Design review of a nanobody against a Halogeometricum DUF7344 protein

The target was a DUF7344 domain-containing protein from Halogeometricum.

Target sequence, possibly one domain of the protein: MAKIRPRLDLDDVCSALRSERRRRTVRLLANRSGATTRAELARTLAEEDPEGATSEAVELSLYHVHLPKLVDLNAVRHDADAGTVAITETGRRIHQYLDEADRTGCE

Starting nanobody, numbered sequentially rather than by an antibody scheme: QVQLQESGGGLVQPGGSLRLSCAASGRTSSRYAMSWFRQAPGKEREFVAVASGRPRVTFYADSVQGRFTVSRDDAKNTVYLQMNSLKPEDTAVYYCAIIPVGNSNFIPAYWGQGTQVTVSA

Predicted structure:
Amino acid sequence: MAKIRPRLDLDDVCSALRSERRRRTVRLLANRSGATTRAELARTLAEEDPEGATSEAVELSLYHVHLPKLVDLNAVRHDADAGTVAITETGRRIHQYLDEADRTGCE
Amino acid sequence: QVQLQESGGGLVQPGGSLRLSCAASGRTSSRYAMSWFRQAPGKEREFVAVASGRPRVTFYADSVQGRFTVSRDDAKNTVYLQMNSLKPEDTAVYYCAIIPVGNSNFIPAYWGQGTQVTVSA
Repeated sequence: MAKIRPRLDLDDVCSALRSERRRRTVRLLANRSGATTRAELARTLAEEDPEGATSEAVELSLYHVHLPKLVDLNAVRHDADAGTVAITETGRRIHQYLDEADRTGCE
Repeated sequence: QVQLQESGGGLVQPGGSLRLSCAASGRTSSRYAMSWFRQAPGKEREFVAVASGRPRVTFYADSVQGRFTVSRDDAKNTVYLQMNSLKPEDTAVYYCAIIPVGNSNFIPAYWGQGTQVTVSA
């Protein structure tokens, strides 16, 4: 009998990935071999932001909204004091599902 | 150096609305972000909403997105939180906080004393 894998709740993953900024964050981190800074991540996200948010405003949102959500999923590690962010193994698994989430929507 | 005073809390039925206000006095700046946090009994304080300084943008926790609206009046050094479609899980003490954004520091530096919001049938 095959066992169900209980560590990833797909509903929680889909809820977290409804935010375009969180999806872009996972993609950017998955394309790296190591950690980056929150400031650098925010700068990259701001360059493509459709509403023209400044890098500082994007970093504020990462700090209080988006990184906490991704940390709760164990998708990223965030050292708030050092200002560093890295994807986890769970985050890389979530990244593998991102094209399906974008195309079909989650629900 | 900065003092914050919240008002507008109270008891409301599910589905109801409340508007919170928070006036700042002292050495304030329109460049600071003004924000709302909340703390339910036995839980850690959690982020609710923020209105950045200049340029003005707003961000919300997922749990309140679409129901709460943060705004500010820089001339009065006041931030507001319009809370609609309230649910029992919104019950908490709501705190106003100022974040002097700079040098990648996003930790609130100044806190109000809080105002109780209770959503109960």

All structures and outcomes here were computational predictions, not assay measurements.

Each variant was compared with the template, the best design so far, initially the starting nanobody. The first edit was p.Ser104Trp, in CDR3, where the serine hydrogen-bonded to target Glu59 and, through the backbone, to target Arg38. For this variant, we'd expect binding to be far weaker than the template's. No reliable pose emerged, so there were no new contacts to inspect. The large indole may not have fitted a space occupied by a small polar residue.

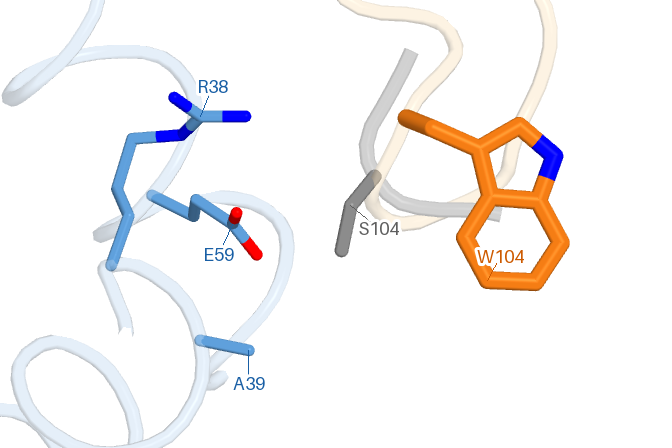
The p.Ser104Trp edit near target Arg38, Ala39 and Glu59, with the old side chain gray, the new one orange and target residues blue. These views use one predicted model apiece and draw its polar contacts as dashes; the text counts only contacts that most of the models share.

The edit p.Ser104Phe replaced the same serine, beside target Arg38 and Glu59, with a smaller ring than tryptophan's. Applied to this binder, it yielded a much looser predicted binder. Again the complex could not be modelled with confidence. Either the added bulk or the missing hydroxyl could have been responsible.

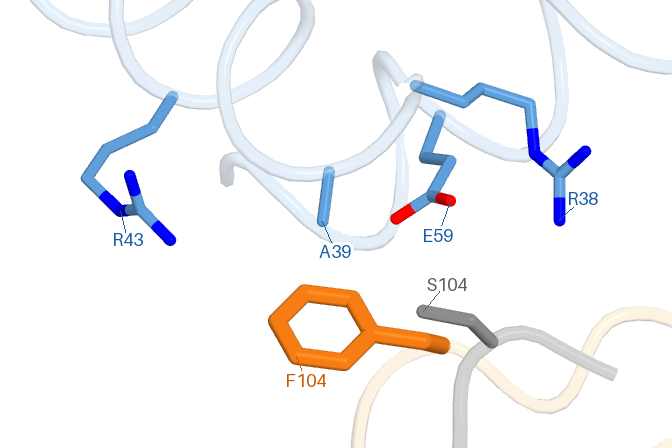
The p.Ser104Phe edit with target Arg38, Ala39, Arg43 and Glu59.

With p.Ser104Val, the serine bonded to target Arg38 and Glu59 became a compact, branched hydrophobic residue. As a variant of the template, this was predicted to be a far weaker binder, and its placement was uncertain. If crowding was the cause, even a modest increase in size was too much, although branching next to the backbone might also have disturbed the loop.

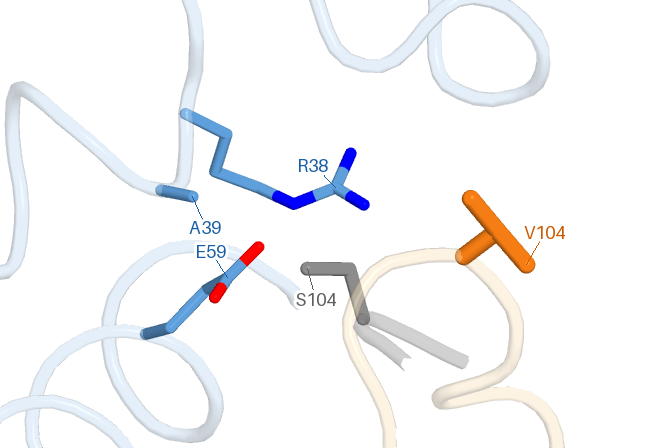
The p.Ser104Val edit beside target Arg38, Ala39 and Glu59.

Further along CDR3, p.Phe106His changed a ring that packed against target Glu59, Leu60 and Tyr63, at a position with a backbone hydrogen bond to target His64. Were the binder to take on this edit, the predicted result would be a loss of binding. Histidine kept the Leu60, Tyr63 and His64 contacts and hydrogen-bonded to target Arg38, but the Glu59 packing disappeared, as did binder Ser104's backbone bond to Arg38. A smaller, more polar ring probably covered this patch less well.

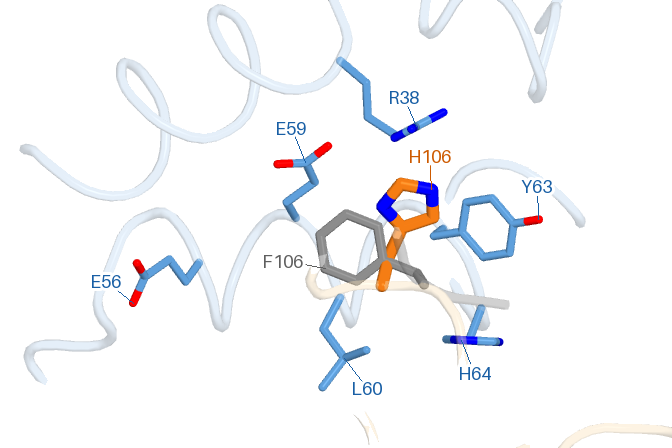
The p.Phe106His edit among target Arg38, Glu59, Leu60, Tyr63 and His64.

In CDR2, p.Phe59Asn put a short amide in place of a ring resting on target Ala57 and Ser61. The variant was predicted to bind the target much worse. It gave no trustworthy pose, but losing the broad face that covered those small helix residues was a plausible cause.

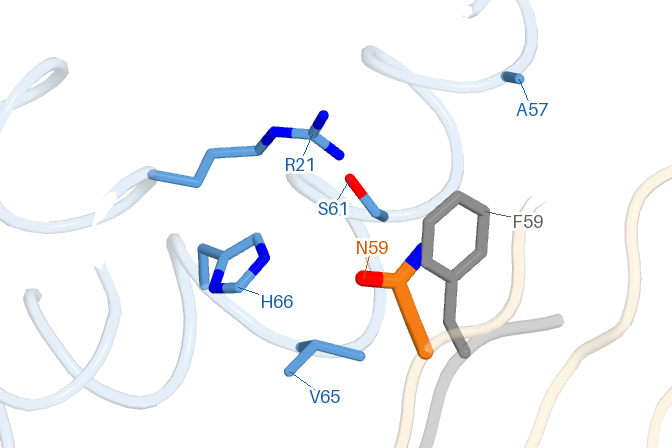
The p.Phe59Asn edit near target Arg21, Ala57, Ser61 and Val65.

The edit p.Gly102Asp added a side chain to a CDR3 glycine that only grazed target Glu56. For this variant, the predicted affinity declined sharply, and the binding arrangement was left unresolved. Aspartate may have been repelled by Glu56, or the loop may have needed a backbone shape that glycine adopts more easily.

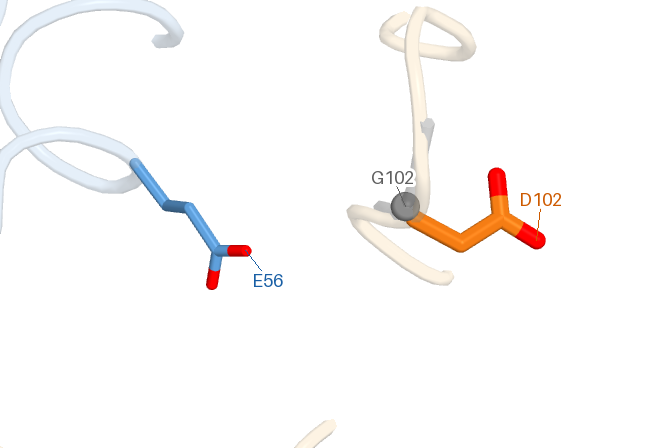
The p.Gly102Asp edit next to target Glu56.

Next came p.Ile107Thr, at a CDR3 isoleucine in marginal contact with target Tyr63. We'd expect this variant's binding to be on par with the template's, and it was not carried forward. Threonine packed against Tyr63 without evident benefit, suggesting that the interface depended little on isoleucine's hydrophobic bulk.

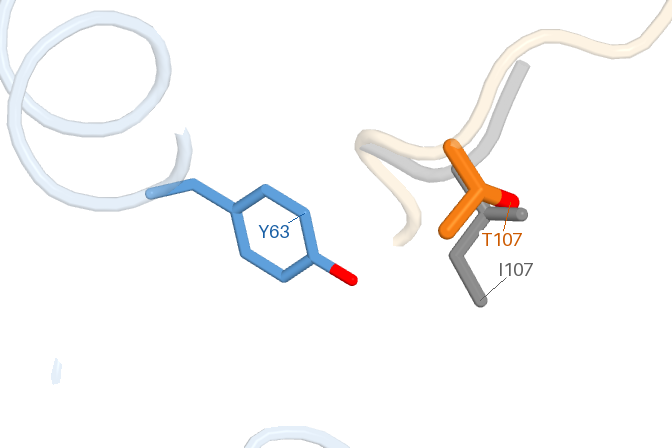
The p.Ile107Thr edit next to target Tyr63.

The edit p.Ile107Arg gave that position, at the fringe of target Tyr63, a long, positively charged side chain. Applied to the template, it yielded a tighter binder in the prediction and was carried forward. Arginine formed a salt bridge with Asp81 in a target loop. Its length and charge probably let it use a partner unavailable to isoleucine or threonine.

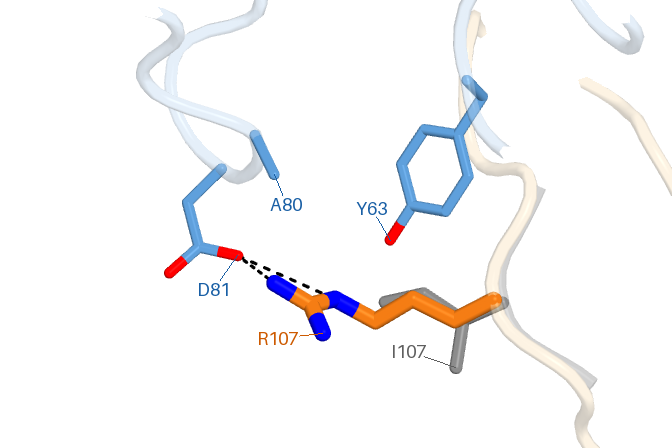
The p.Ile107Arg edit with target Tyr63, Ala80 and Asp81.

In CDR1, p.Ala33Asp altered an alanine that lightly brushed target Leu60. As a variant of the template containing Arg107, it was a far weaker binder by prediction. No dependable pose was available to explain this. A larger, charged group beside the leucine may have had to shed water without finding a partner.

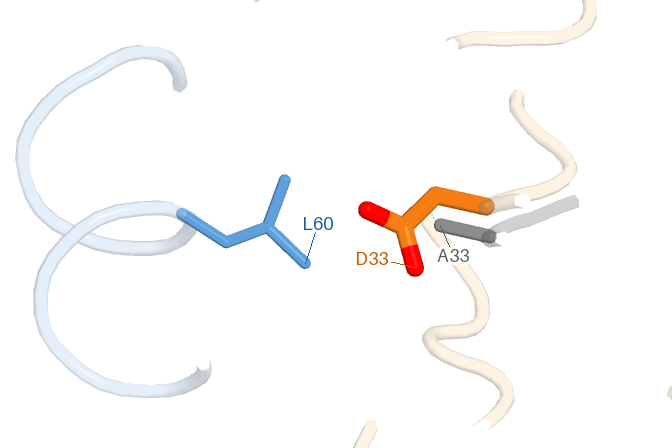
The p.Ala33Asp edit beside target Leu60.

The edit p.Phe59Tyr added a hydroxyl to the CDR2 ring lying on target Ala57 and Ser61. Were the binder to take it on, the expected result would be improved binding, and it joined Arg107 in the template. Tyrosine kept both packing contacts, extended to target Leu60, and hydrogen-bonded to target Arg21 and the backbone of target Ala57. The gain likely came from adding polar anchoring while preserving the aromatic face.

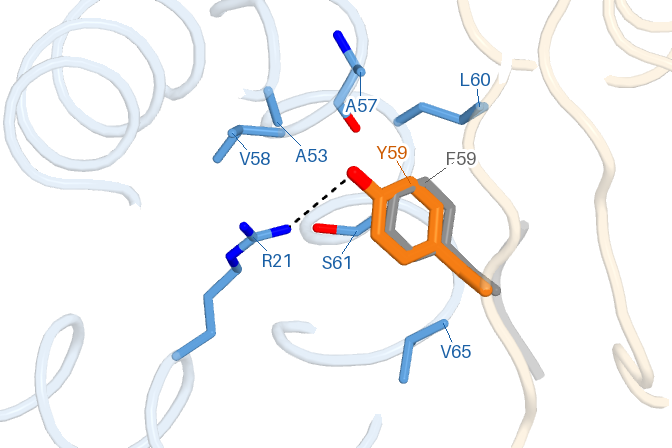
The p.Phe59Tyr edit among target Arg21, Ala57, Leu60 and Ser61.

With p.Tyr59Thr, a short hydroxyl-bearing residue replaced that tyrosine, which engaged target Arg21, Ala57, Leu60 and Ser61. This variant bound the target worse in the model. Threonine packed on target Ser61 and Val65 but made neither hydrogen bond. Binder Val57 picked up packing on target Ala57, and binder Ile99 on target Leu60, without making up the loss. The hydroxyl apparently needed the ring to carry it to its partners.

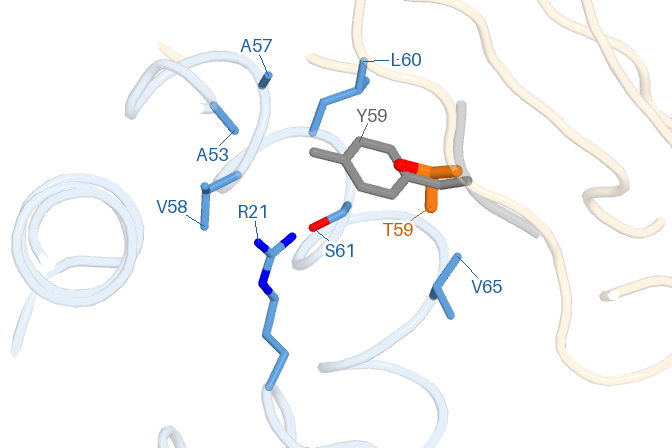
The p.Tyr59Thr edit with target Arg21, Ala57, Leu60, Ser61 and Val65.

The edit p.Ile99Leu swapped one isomer for another at the base of CDR3, where isoleucine packed against target His64. The computed affinity fell steeply, and no convincing pose was found. Because size and hydrophobicity were essentially unchanged, the position of the branch may have mattered, either for fitting His64 or for supporting the loop.

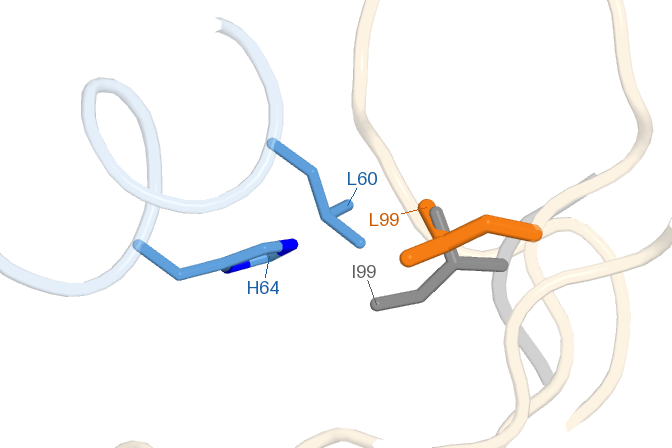
The p.Ile99Leu edit near target Leu60 and His64.

Back in CDR2, p.Val57Phe enlarged a valine that made only slight contact with target Ala57. For this variant, we'd expect stronger binding than the template's, and it was retained alongside Tyr59 and Arg107. The ring packed on target Ala57 and on Gly52 and Ala53 in the preceding loop, whose minimal side chains probably let it lie close. The gain came even though binder Tyr59 lost its hydrogen bond to target Arg21 and its packing on target Leu60.

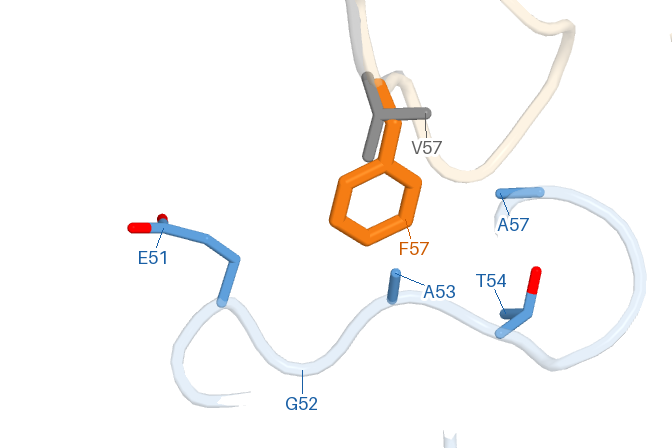
The p.Val57Phe edit with target Gly52, Ala53, Thr54 and Ala57.

The edit p.Tyr59Arg replaced a tyrosine that now packed on target Ala57 and Ser61 and hydrogen-bonded to the Ala57 backbone. Applied to this template, it yielded a far looser predicted binder, in a different pose. There the arginine formed a salt bridge with target Glu59, hydrogen-bonded to target Ser55 and packed on target Glu56, but also sat near the like charge of target Arg43. The shift suggested that a flexible, charged chain could not stand in for the ring at the original site.

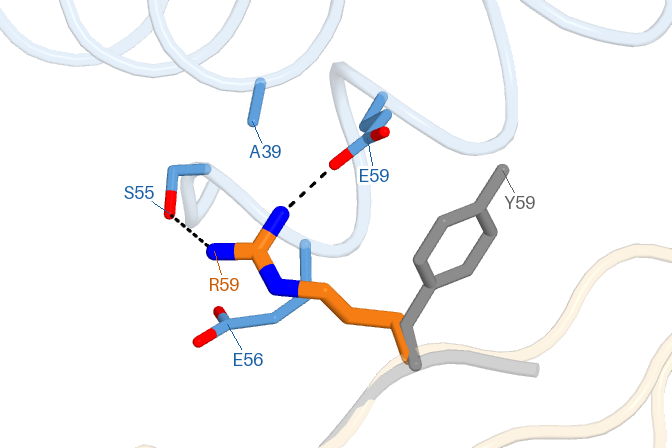
The p.Tyr59Arg edit with target Ala39, Ser55, Glu56 and Glu59, the old binder laid onto the new pose.

With p.Ala33Arg, the CDR1 alanine at the edge of target Leu60 became long and basic. As a variant of the template, it was expected to be a much weaker binder. Arginine packed against target Glu56 and formed a salt bridge with it, but CDR2 contacts rearranged. Binder Phe57 left target Gly52 and Ala53 and gained Leu60, binder Pro55 moved from target Thr54 to Glu56, and binder Tyr59 gained target Val65. With both charges faring badly at binder position 33, limited room was a reasonable inference, though charge itself may have been unwelcome.

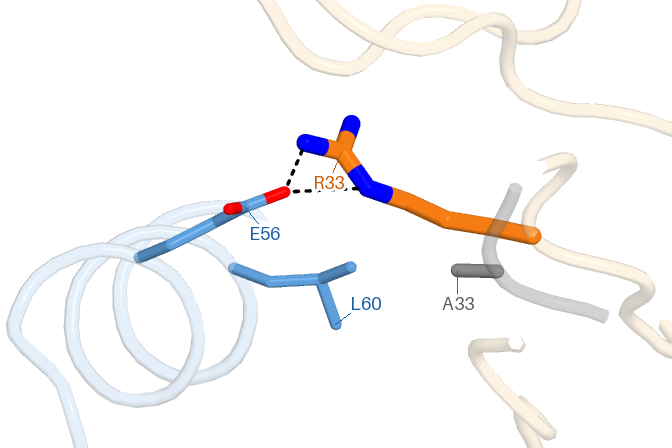
The p.Ala33Arg edit beside target Glu56 and Leu60.

The edit p.Arg107Pro changed the CDR3 arginine, which in this template only skimmed target Tyr63 and Asp81 and no longer showed the salt bridge. Were the binder to take on this edit, a large loss of binding would be predicted. Proline kept a faint contact with Tyr63, and so small a change in contacts did not explain the drop. Since isoleucine and threonine had been workable here, proline's constrained backbone may have distorted the loop beside binder Phe106.

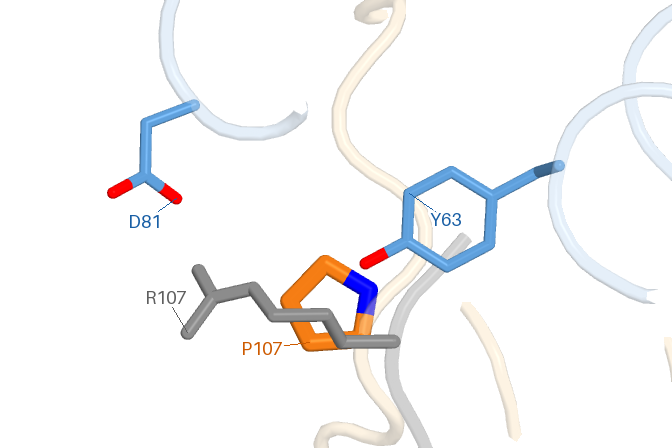
The p.Arg107Pro edit with target Tyr63 and Asp81.

The edit p.Tyr59Leu put a branched aliphatic side chain in place of the ring that covered target Ala57 and Ser61 and bonded to the Ala57 backbone. The variant was modelled as binding far worse. Leucine packed on target Leu60 and Ser61 but lost both interactions with Ala57. Binder Val50, Pro55 and Phe57 lost their packing on target Leu60, Thr54 and Gly52, respectively. New packing by binder Pro55, Phe57 and Asp62 on target Glu56, Leu60 and Lys69 did not compensate. Hydrophobicity alone seemed insufficient, and the flat ring probably helped seat the rest of CDR2.

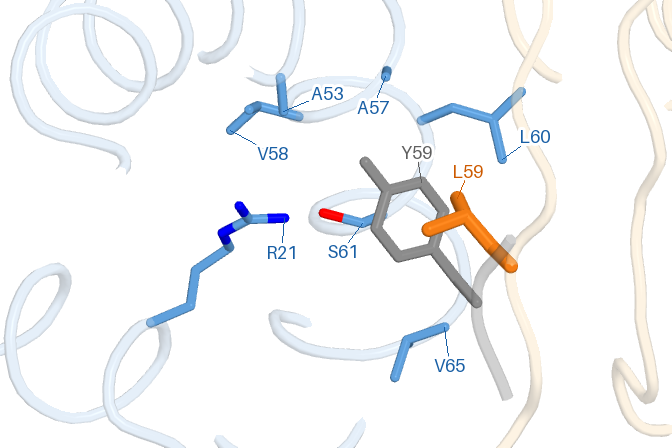
The p.Tyr59Leu edit among target Ala57, Leu60, Ser61 and Val65.

With p.Ser104Ala, the CDR3 serine bonded to target Glu59 and Arg38 lost only its hydroxyl. The predicted affinity held about steady, and the template kept serine. Alanine preserved the backbone hydrogen bond to Arg38 while giving up the bond to Glu59. The hydroxyl therefore looked dispensable, and the earlier losses with tryptophan, phenylalanine and valine more likely reflected size or shape.

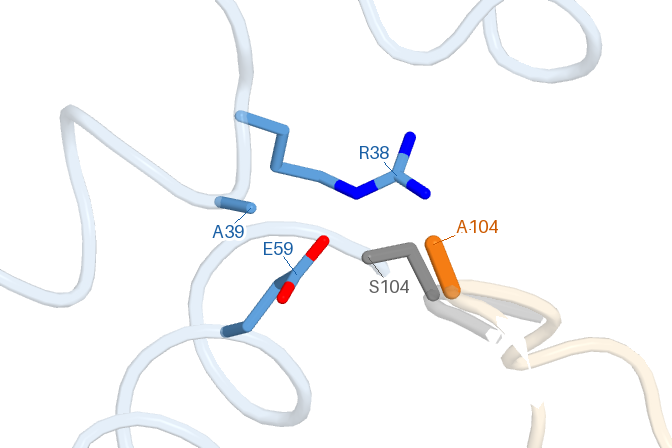
The p.Ser104Ala edit beside target Arg38, Ala39 and Glu59.

The edit p.Phe106Thr shortened the CDR3 residue that now packed on target Glu56, Glu59, Leu60 and Tyr63, with a backbone bond to target His64. For this variant, we'd expect weaker binding than the template's. Threonine kept the backbone bond and the packing on Glu59 and Tyr63, but missed Glu56 and Leu60. Binder Ala33 gained packing on target Leu60, while binder Asp62 lost its salt bridge to target Arg22. As with histidine, a smaller, more polar side chain probably could not match the phenyl ring's coverage.

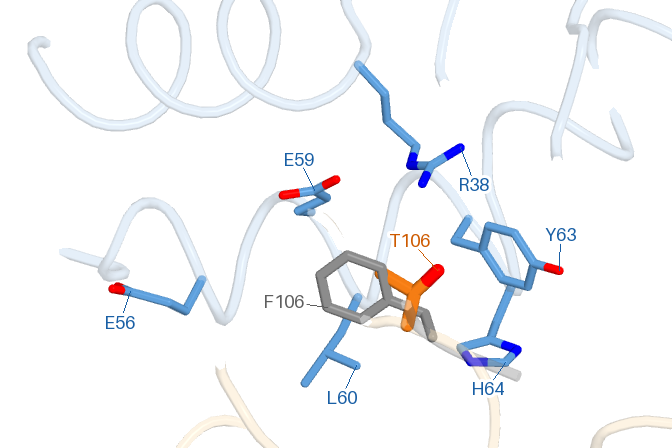
The p.Phe106Thr edit among target Glu56, Glu59, Leu60, Tyr63 and His64.

The best design overall was p.Val57Phe+p.Phe59Tyr+p.Ile107Arg. It had a confidently modelled interface and was predicted to bind far better than the starting nanobody.

Final sequence: QVQLQESGGGLVQPGGSLRLSCAASGRTSSRYAMSWFRQAPGKEREFVAVASGRPRFTYYADSVQGRFTVSRDDAKNTVYLQMNSLKPEDTAVYYCAIIPVGNSNFRPAYWGQGTQVTVSA

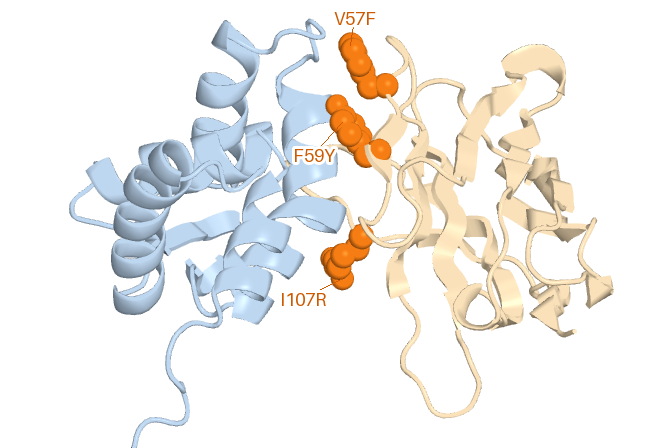
The whole final complex, with the target pale blue, the binder pale orange and the side chains that differ from the start as orange spheres.

The predictions favored aromatic coverage of the target helix running from Glu56 to Val65 and the loop before it. On the binder, that meant Phe57 over target Gly52, Ala53 and Ala57, Tyr59 over target Ala57 and Ser61 with a hydrogen bond to the target backbone, and Phe106 across target Glu56, Glu59, Leu60 and Tyr63. They also favored isoleucine over leucine at binder position 99, against target His64, and arginine at binder position 107, near target Asp81, although that salt bridge did not persist.

Other binder residues supported the modelled interface but were never varied. Phe47 packed on target His64 and Val65, Val50 on target Leu60, Pro55 on target Thr54, Val101 on target Glu56 and Pro108 on target His64, while Asp62 formed salt bridges with target Arg22 and Lys69.

Elsewhere the predictions favored small binder residues: alanine at 33, glycine at 102, and serine or alanine at 104, where the backbone bonded to target Arg38. They argued against bulk or branching at 104, charged replacements at 33, aspartate at 102, proline at 107, non-aromatic residues at 59 and smaller polar ones at 106. A new salt bridge was no reason to keep an edit when it came at the expense of the surrounding packing.